# Side-chain swaps in a nanobody designed against carbon monoxide dehydrogenase subunit G

The target was carbon monoxide dehydrogenase subunit G from Sulfuracidifex.

Target sequence: MELQGEEKIKDDTKLIEFLSKKENLICCIPGVVEKDGDKFLSKTKVGFISLELKGEIKDFQVDGNKFINVIEIQGAGMEITVKTTLEVEKMILKWKVEYQAEGGLAQSFKKIIDSQAEKVAKDIINCSLQKSGALS

Starting nanobody, numbered sequentially along the chain: EVQLVESGGGLVQAGGSLRLSCAASGFTVSRNVMTWYRQAPGKEREWVAAIIPSGITNYADSVKGRFTISRDNSKNTVYLQMNSLKPEDTAVYYCNVYIFRNSRLVSEYWGQGTQVTVSS

Here is the predicted structure of the unmutated complex.
Amino acid sequence: MELQGEEKIKDDTKLIEFLSKKENLICCIPGVVEKDGDKFLSKTKVGFISLELKGEIKDFQVDGNKFINVIEIQGAGMEITVKTTLEVEKMILKWKVEYQAEGGLAQSFKKIIDSQAEKVAKDIINCSLQKSGALS
Amino acid sequence: EVQLVESGGGLVQAGGSLRLSCAASGFTVSRNVMTWYRQAPGKEREWVAAIIPSGITNYADSVKGRFTISRDNSKNTVYLQMNSLKPEDTAVYYCNVYIFRNSRLVSEYWGQGTQVTVSS
Repeated sequence: MELQGEEKIKDDTKLIEFLSKKENLICCIPGVVEKDGDKFLSKTKVGFISLELKGEIKDFQVDGNKFINVIEIQGAGMEITVKTTLEVEKMILKWKVEYQAEGGLAQSFKKIIDSQAEKVAKDIINCSLQKSGALS
Repeated sequence: EVQLVESGGGLVQAGGSLRLSCAASGFTVSRNVMTWYRQAPGKEREWVAAIIPSGITNYADSVKGRFTISRDNSKNTVYLQMNSLKPEDTAVYYCNVYIFRNSRLVSEYWGQGTQVTVSS
């Protein structure tokens, strides 16, 4: 599955500095209640179902104005891999999120997972823009 | 005590139809995630279809448009209507439940399975 978008921003440098720090990514993940290095525990709701999800940053690459991260998430009989690609240039943030969910519950909840994935991606982007001071 | 009893399997010619039933006891089907899986000889178990408490349904691509999962809450029973059957649908079909309590996943149970054989 793939989601993508663009956001107008007011400060390339502030956003690049913010996105260059791994801890800033974790701070913008919704529902994080514990963290330890690259690992975190998130509690979230999907409709009326409460989920405890263990996440880990498996890859975090910074190349000037380009950023790639890979997060693996496990819980509720599911395994989810999320790859995020970001590019900051000329007052525009371009983002792409690719994810794959496996396990019986992932397929059973496919319509809900796809809807929540879009919401979570946008929430992380907005959090990053707000906390960096780059929101236009 | 959780129990799942599948029935309705059998031998059918290609293009035919079958309706599988899964009678549940020890839990309420409408409050849990009910799932059909199948396993063909020499293959891994494959997810087929699911219905969640809200009534939302999902299907494997190989069965979309041919299979329909449904439930009858008064009989605490889940169904799989299988239409336009193909030889590649030949498998043991299993009913599965993912039990949720207080909106949390707590357990998973399987039925014993029912054989579906589709001849050409």

All structures and binding changes were computed from a predicted interface for each variant, and none was measured.

(1) The first step made the swaps S54->N/N58->E in the nanobody's CDR2. S54 had no stable contact, while N58 hydrogen-bonded to the backbone of target S108 and lay against K111. In the computational screen, the pair was predicted to strengthen binding, and this variant became the working design. E58 met target S108, K110 and K111 and hydrogen-bonded to the backbone of both lysines, whereas N54 only grazed V46, G47 and I112. The glutamate may have suited this positively charged helix, but neither swap was tested alone.

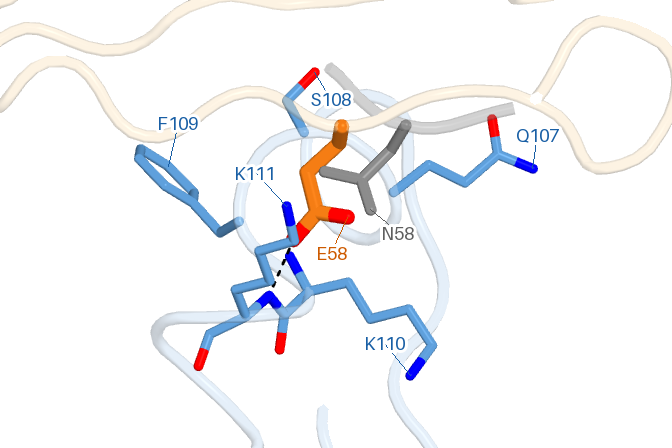
The N58->E swap beside target S108, K110 and K111, with the old side chain in gray, the new one in orange and target residues in blue. Dashes in these pictures mark polar contacts in a single prediction; the discussion ignores those that don't recur across predictions.

(2) The swap Y98->V replaced a CDR3 tyrosine that rested on target L105. Carrying it, the modelled complex appeared far less stable than the working design, and Y98 was retained. The nanobody could no longer be placed reliably on the target. Valine is hydrophobic but much shorter than tyrosine, and probably could not reach the leucine.

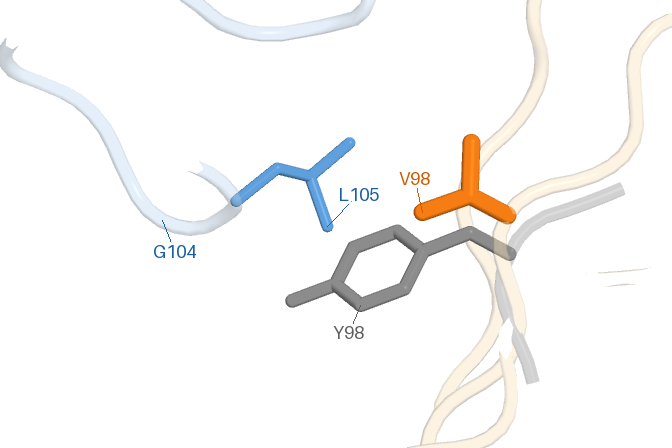
The Y98->V swap beside target G104 and L105.

(3) In CDR2, P53->S exchanged a proline that lay against target F48 and I49. According to the structural model, binding was essentially unaffected, and the swap was not adopted. Serine kept those neighbors and added hydrogen bonds to the backbone of target V46 and F48. These bonds may only have repaid the cost of removing water from the polar groups.

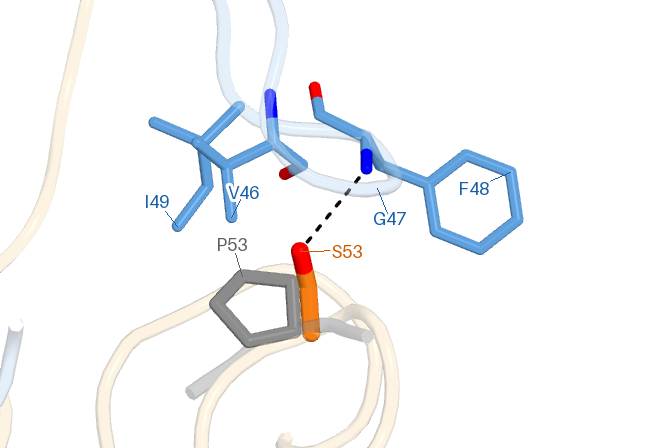
The P53->S swap beside target V46, F48 and I49.

(4) The same proline, still touching target F48 and I49, was next changed by P53->M. The swap was predicted to strengthen binding and entered the working design. Methionine contacted target V46, I49 and F109, and binder R104 settled against target E52. The long, flexible side chain probably helped by bridging hydrophobic residues of the target's strand and helix, which neither proline nor serine had done.

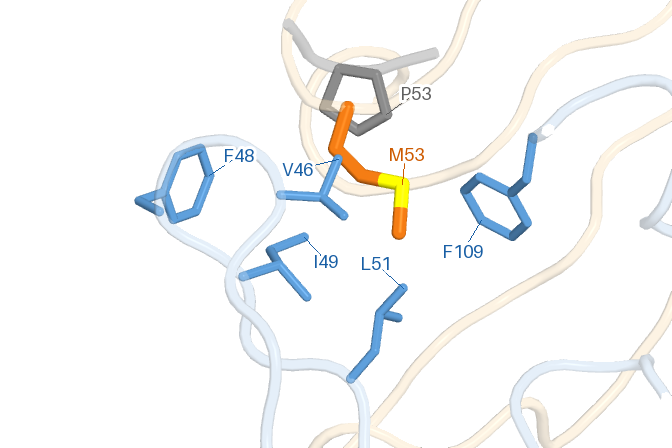
The P53->M swap beside target V46, F48, I49 and F109.

(5) This step combined T35->N/F100->M/L105->I. T35 had brushed target S108, F100 had sat among target L51, A76, L105 and F109, and binder L105 had touched target A76 and L105. The predicted complex appeared much less stable than the working design, and the swaps were dropped. M100 lacked the contacts with L51 and F109, and I105 shifted from A76 to G77. N35 hydrogen-bonded to S108, but binder W47 lost its own bond there, and binder I52 and N54 left target V46. New bonds from binder S103 to the target backbone did not compensate. Loss of the aromatic ring was a plausible cause, though not an isolated one.

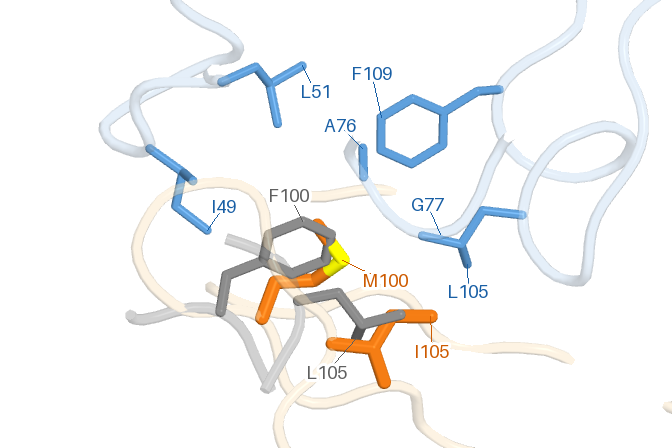
The F100->M/L105->I swaps beside target L51, A76, G77, L105 and F109.

(6) The swap R104->S removed a CDR3 arginine that lay along target E52 and formed a salt bridge with it. In the structural model, this decreased binding, so R104 stayed. Serine made only glancing contact with target E52 and A76, and nonpolar contacts elsewhere were both gained and lost. The simplest reading was that a short, neutral side chain could not replace the charge pair.

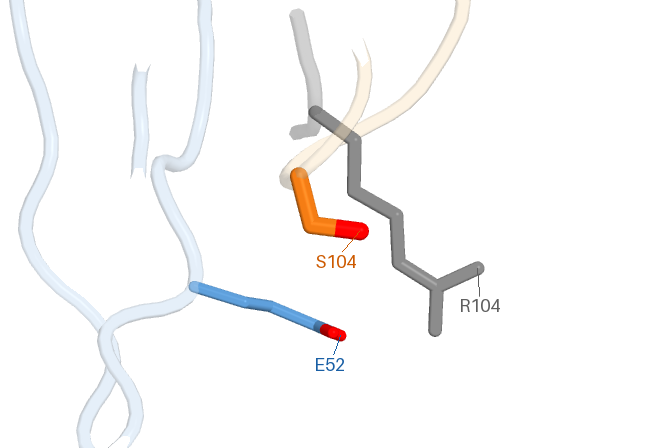
The R104->S swap beside target E52.

(7) In CDR1, T35->K replaced the threonine that lightly touched target S108. The screen predicted greatly weakened binding, and the swap was discarded. No dependable arrangement of the complex emerged. The threonine's slight contact did not explain so large a loss, although a long, charged lysine may have lacked room beneath the target helix.

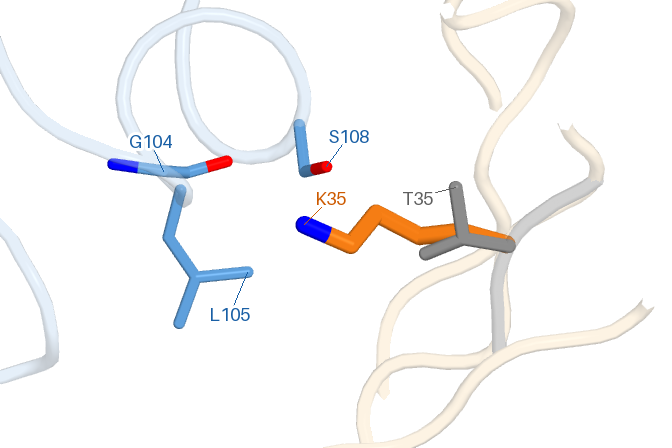
The T35->K variant laid onto the earlier design's pose, near target G104, L105 and S108.

(8) The swap I56->D altered a CDR2 isoleucine that leaned on target K111 and I112. With it, the computed complex appeared less stable than the working design, which was left unchanged. Aspartate merely skimmed I112 and formed no salt bridge with K111. In this setting, it seemed to surrender nonpolar contact without gaining a charge pair.

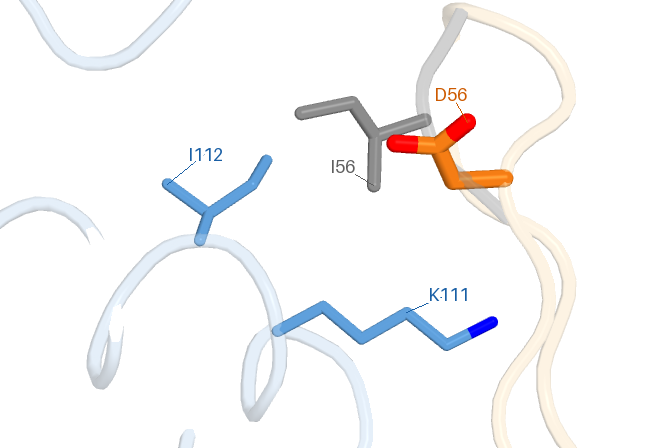
The I56->D swap beside target K111 and I112.

(9) Next came A50->S/T57->Y/Y98->Q. A50 had touched target S108, T57 had made a backbone hydrogen bond to target K111, and Y98 had covered target L105. According to the model, the swaps sharply decreased binding, and none was kept. The binding geometry was too uncertain to assign contacts. Removal of Y98 could have sufficed, as in step 2, but the other swaps may have contributed.

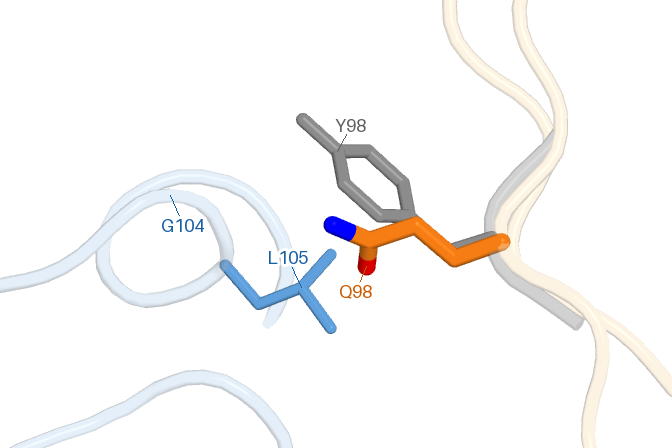
The Y98->Q swap near target G104 and L105, with the variant laid onto the earlier design's pose.

(10) The swap N54->L changed a CDR2 asparagine that by now rested against target V46. It was predicted to weaken binding severely and was rejected. Leucine still touched V46, but binder I52 lost its contact with that valine, and binder L105 parted from target L105. These changes did not readily explain the size of the loss. Asparagine may have supported a loop conformation that leucine disfavored.

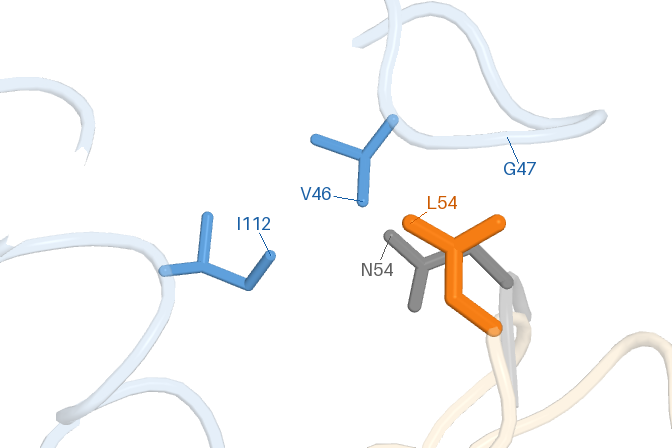
The N54->L swap beside target V46, G47 and I112.

(11) The pair E58->W/Y98->I replaced the glutamate lying along target S108, K110 and K111 and the tyrosine over target L105. The modelled complex appeared far less stable than the working design, and both swaps were set aside. The prediction gave no trustworthy placement of the nanobody. This again fitted a need for tyrosine at position 98, though the effect of the bulky tryptophan could not be separated.

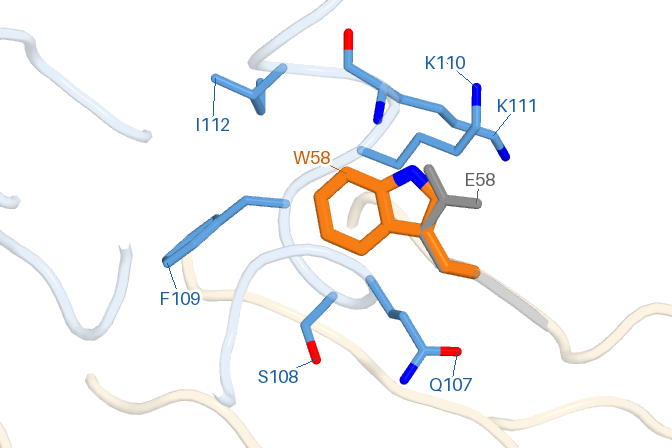
The E58->W swap near target S108, K110 and K111, with the variant superimposed on the earlier design's pose.

(12) Adjacent CDR2 residues changed in I52->H/M53->W/N54->E. All had touched target V46, with I52 also reaching S108, F109 and I112, and M53 reaching I49 and F109. The structural model indicated decreased binding, and the working design stood. H52 kept only F109 and I112. W53 added target F48, L51 and a hydrogen bond to the V46 backbone, while E54 met V46 and G47. The tryptophan's wider reach may have been outweighed by more polar residues beside a hydrophobic patch.

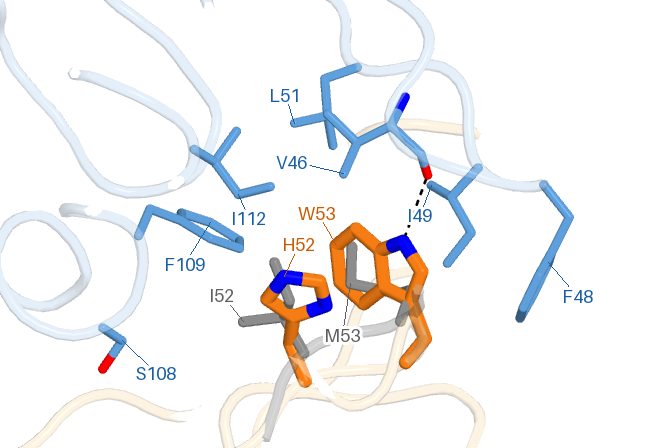
The I52->H/M53->W swaps beside target V46, F48, I49, F109 and I112.

(13) This step introduced R31->N/R104->K/L105->Q. R31 had lain against target F48 and I49, R104 had paired with target E52, and binder L105 had contacted target A76 and L105. In the screen, the combination was predicted to weaken binding greatly, and it was not carried forward. Lysine preserved the salt bridge, but N31 scarcely reached its neighbors and Q105 had no persistent partner. Binder I52 and N54 also left target V46. Lost nonpolar contact therefore seemed a likelier cause than the exchange of one positive residue for another.

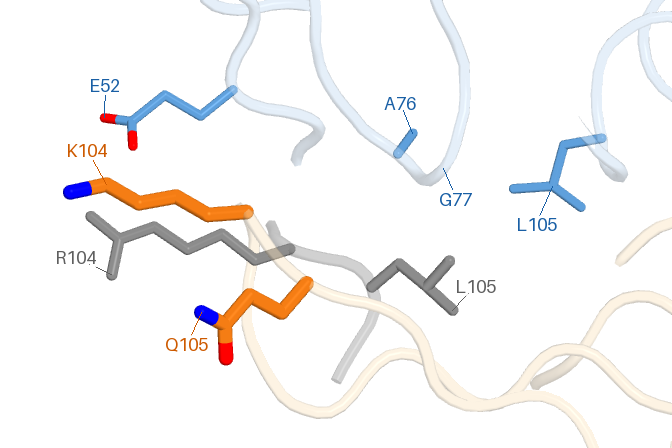
The R104->K/L105->Q swaps beside target E52, A76 and L105.

(14) The swaps T35->I/E58->Y/F100->W enlarged the threonine near target S108, the glutamate along target S108, K110 and K111, and the phenylalanine among target L51, A76, L105 and F109. Carrying them, the predicted complex appeared much less stable than the working design, and they were abandoned. No credible bound structure was obtained. Crowding against the target helix was possible, but no single swap could be blamed.

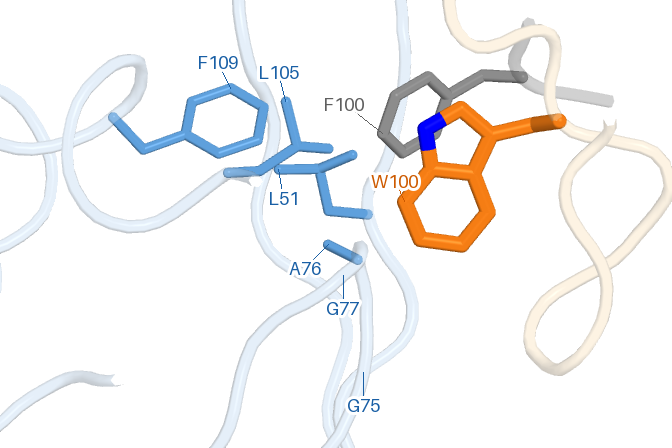
The F100->W swap near target L51, A76, L105 and F109, with the variant laid onto the earlier design's pose.

(15) Another step made I52->L/T57->Q/S103->L. I52 had contacted target V46, S108, F109 and I112, and T57 had bonded to K111. S103 had run along target S50 to E52, hydrogen-bonding to that strand's backbone. According to the model, binding decreased steeply, so the swaps were not retained. L52 traded V46 for I49, Q57 made no lasting contact, and L103 reached target K43 but lost the bond to S50. Binder M53 and I56 also separated from target F109 and K111, respectively, suggesting that CDR2 had shifted away from the helix.

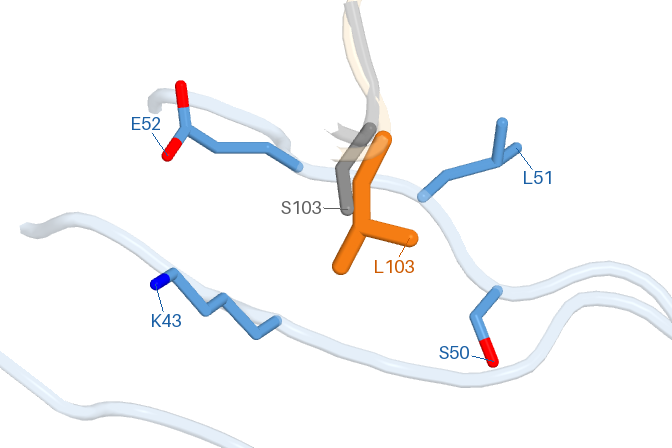
The S103->L swap beside target K43, S50, L51 and E52.

(16) The combination I56->D/E58->N/S103->G changed the isoleucine on target K111 and I112, the glutamate along target S108, K110 and K111, and the serine beside target S50 to E52. It was predicted to strengthen binding and became the working design. D56 only brushed K111 and I112, the restored N58 regained its hydrogen bond to the S108 backbone, and G103 kept the backbone-to-backbone bond with E52. The contacts did not explain the gain, although glycine may have eased the CDR3 turn. Because I56->D alone had been unfavorable, its partners apparently either offset or altered its effect.

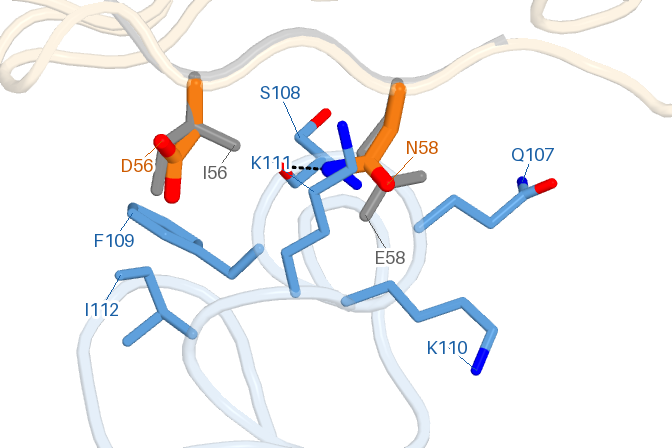
The I56->D/E58->N swaps beside target S108, K110, K111 and I112.

The design from step 16 was the best overall, with a confidently modelled interface and far stronger predicted binding than the starting nanobody. It carried P53->M/S54->N/I56->D/S103->G, position 58 having returned to asparagine.

Final sequence: EVQLVESGGGLVQAGGSLRLSCAASGFTVSRNVMTWYRQAPGKEREWVAAIIMNGDTNYADSVKGRFTISRDNSKNTVYLQMNSLKPEDTAVYYCNVYIFRNGRLVSEYWGQGTQVTVSS

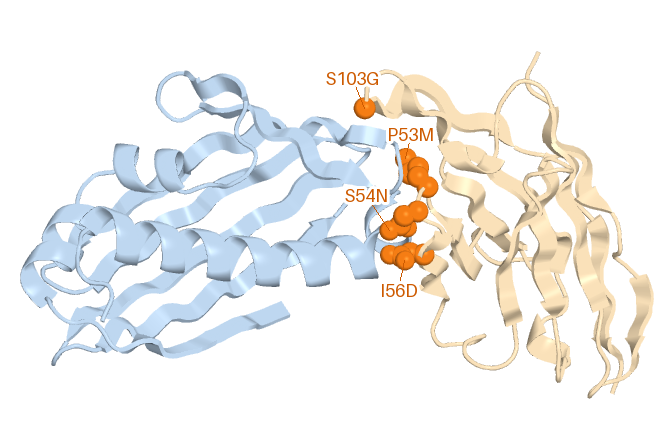
The whole final complex, with the target in pale blue, the binder in pale orange and the side chains that differ from the start as orange spheres.

The predictions favored a binder that covered the hydrophobic surface formed by the target's strand residues V46, I49 and L51 and helix residues L105, F109 and I112. On the nanobody, this meant aliphatic V33 and I52, a flexible methionine at 53, aromatic Y98 and F100, and leucine at 105. Single swaps supported M53 and Y98, whereas the case for the others rested on contacts or combined swaps.

Around that core, the predictions favored a positive charge at binder position 104 facing target E52, asparagine at 54, and a small residue at 103 with its backbone bonded to the target strand. Binder W47, T57 and N58 supplied hydrogen bonds to the helix at target S108 and K111. The changes to avoid were a smaller residue in place of Y98, lysine at 35, leucine at 54 and serine at 104. Aspartate at 56 was accepted only alongside N58 and G103, and added hydrogen bonds or bulk did not by themselves ensure better predicted binding.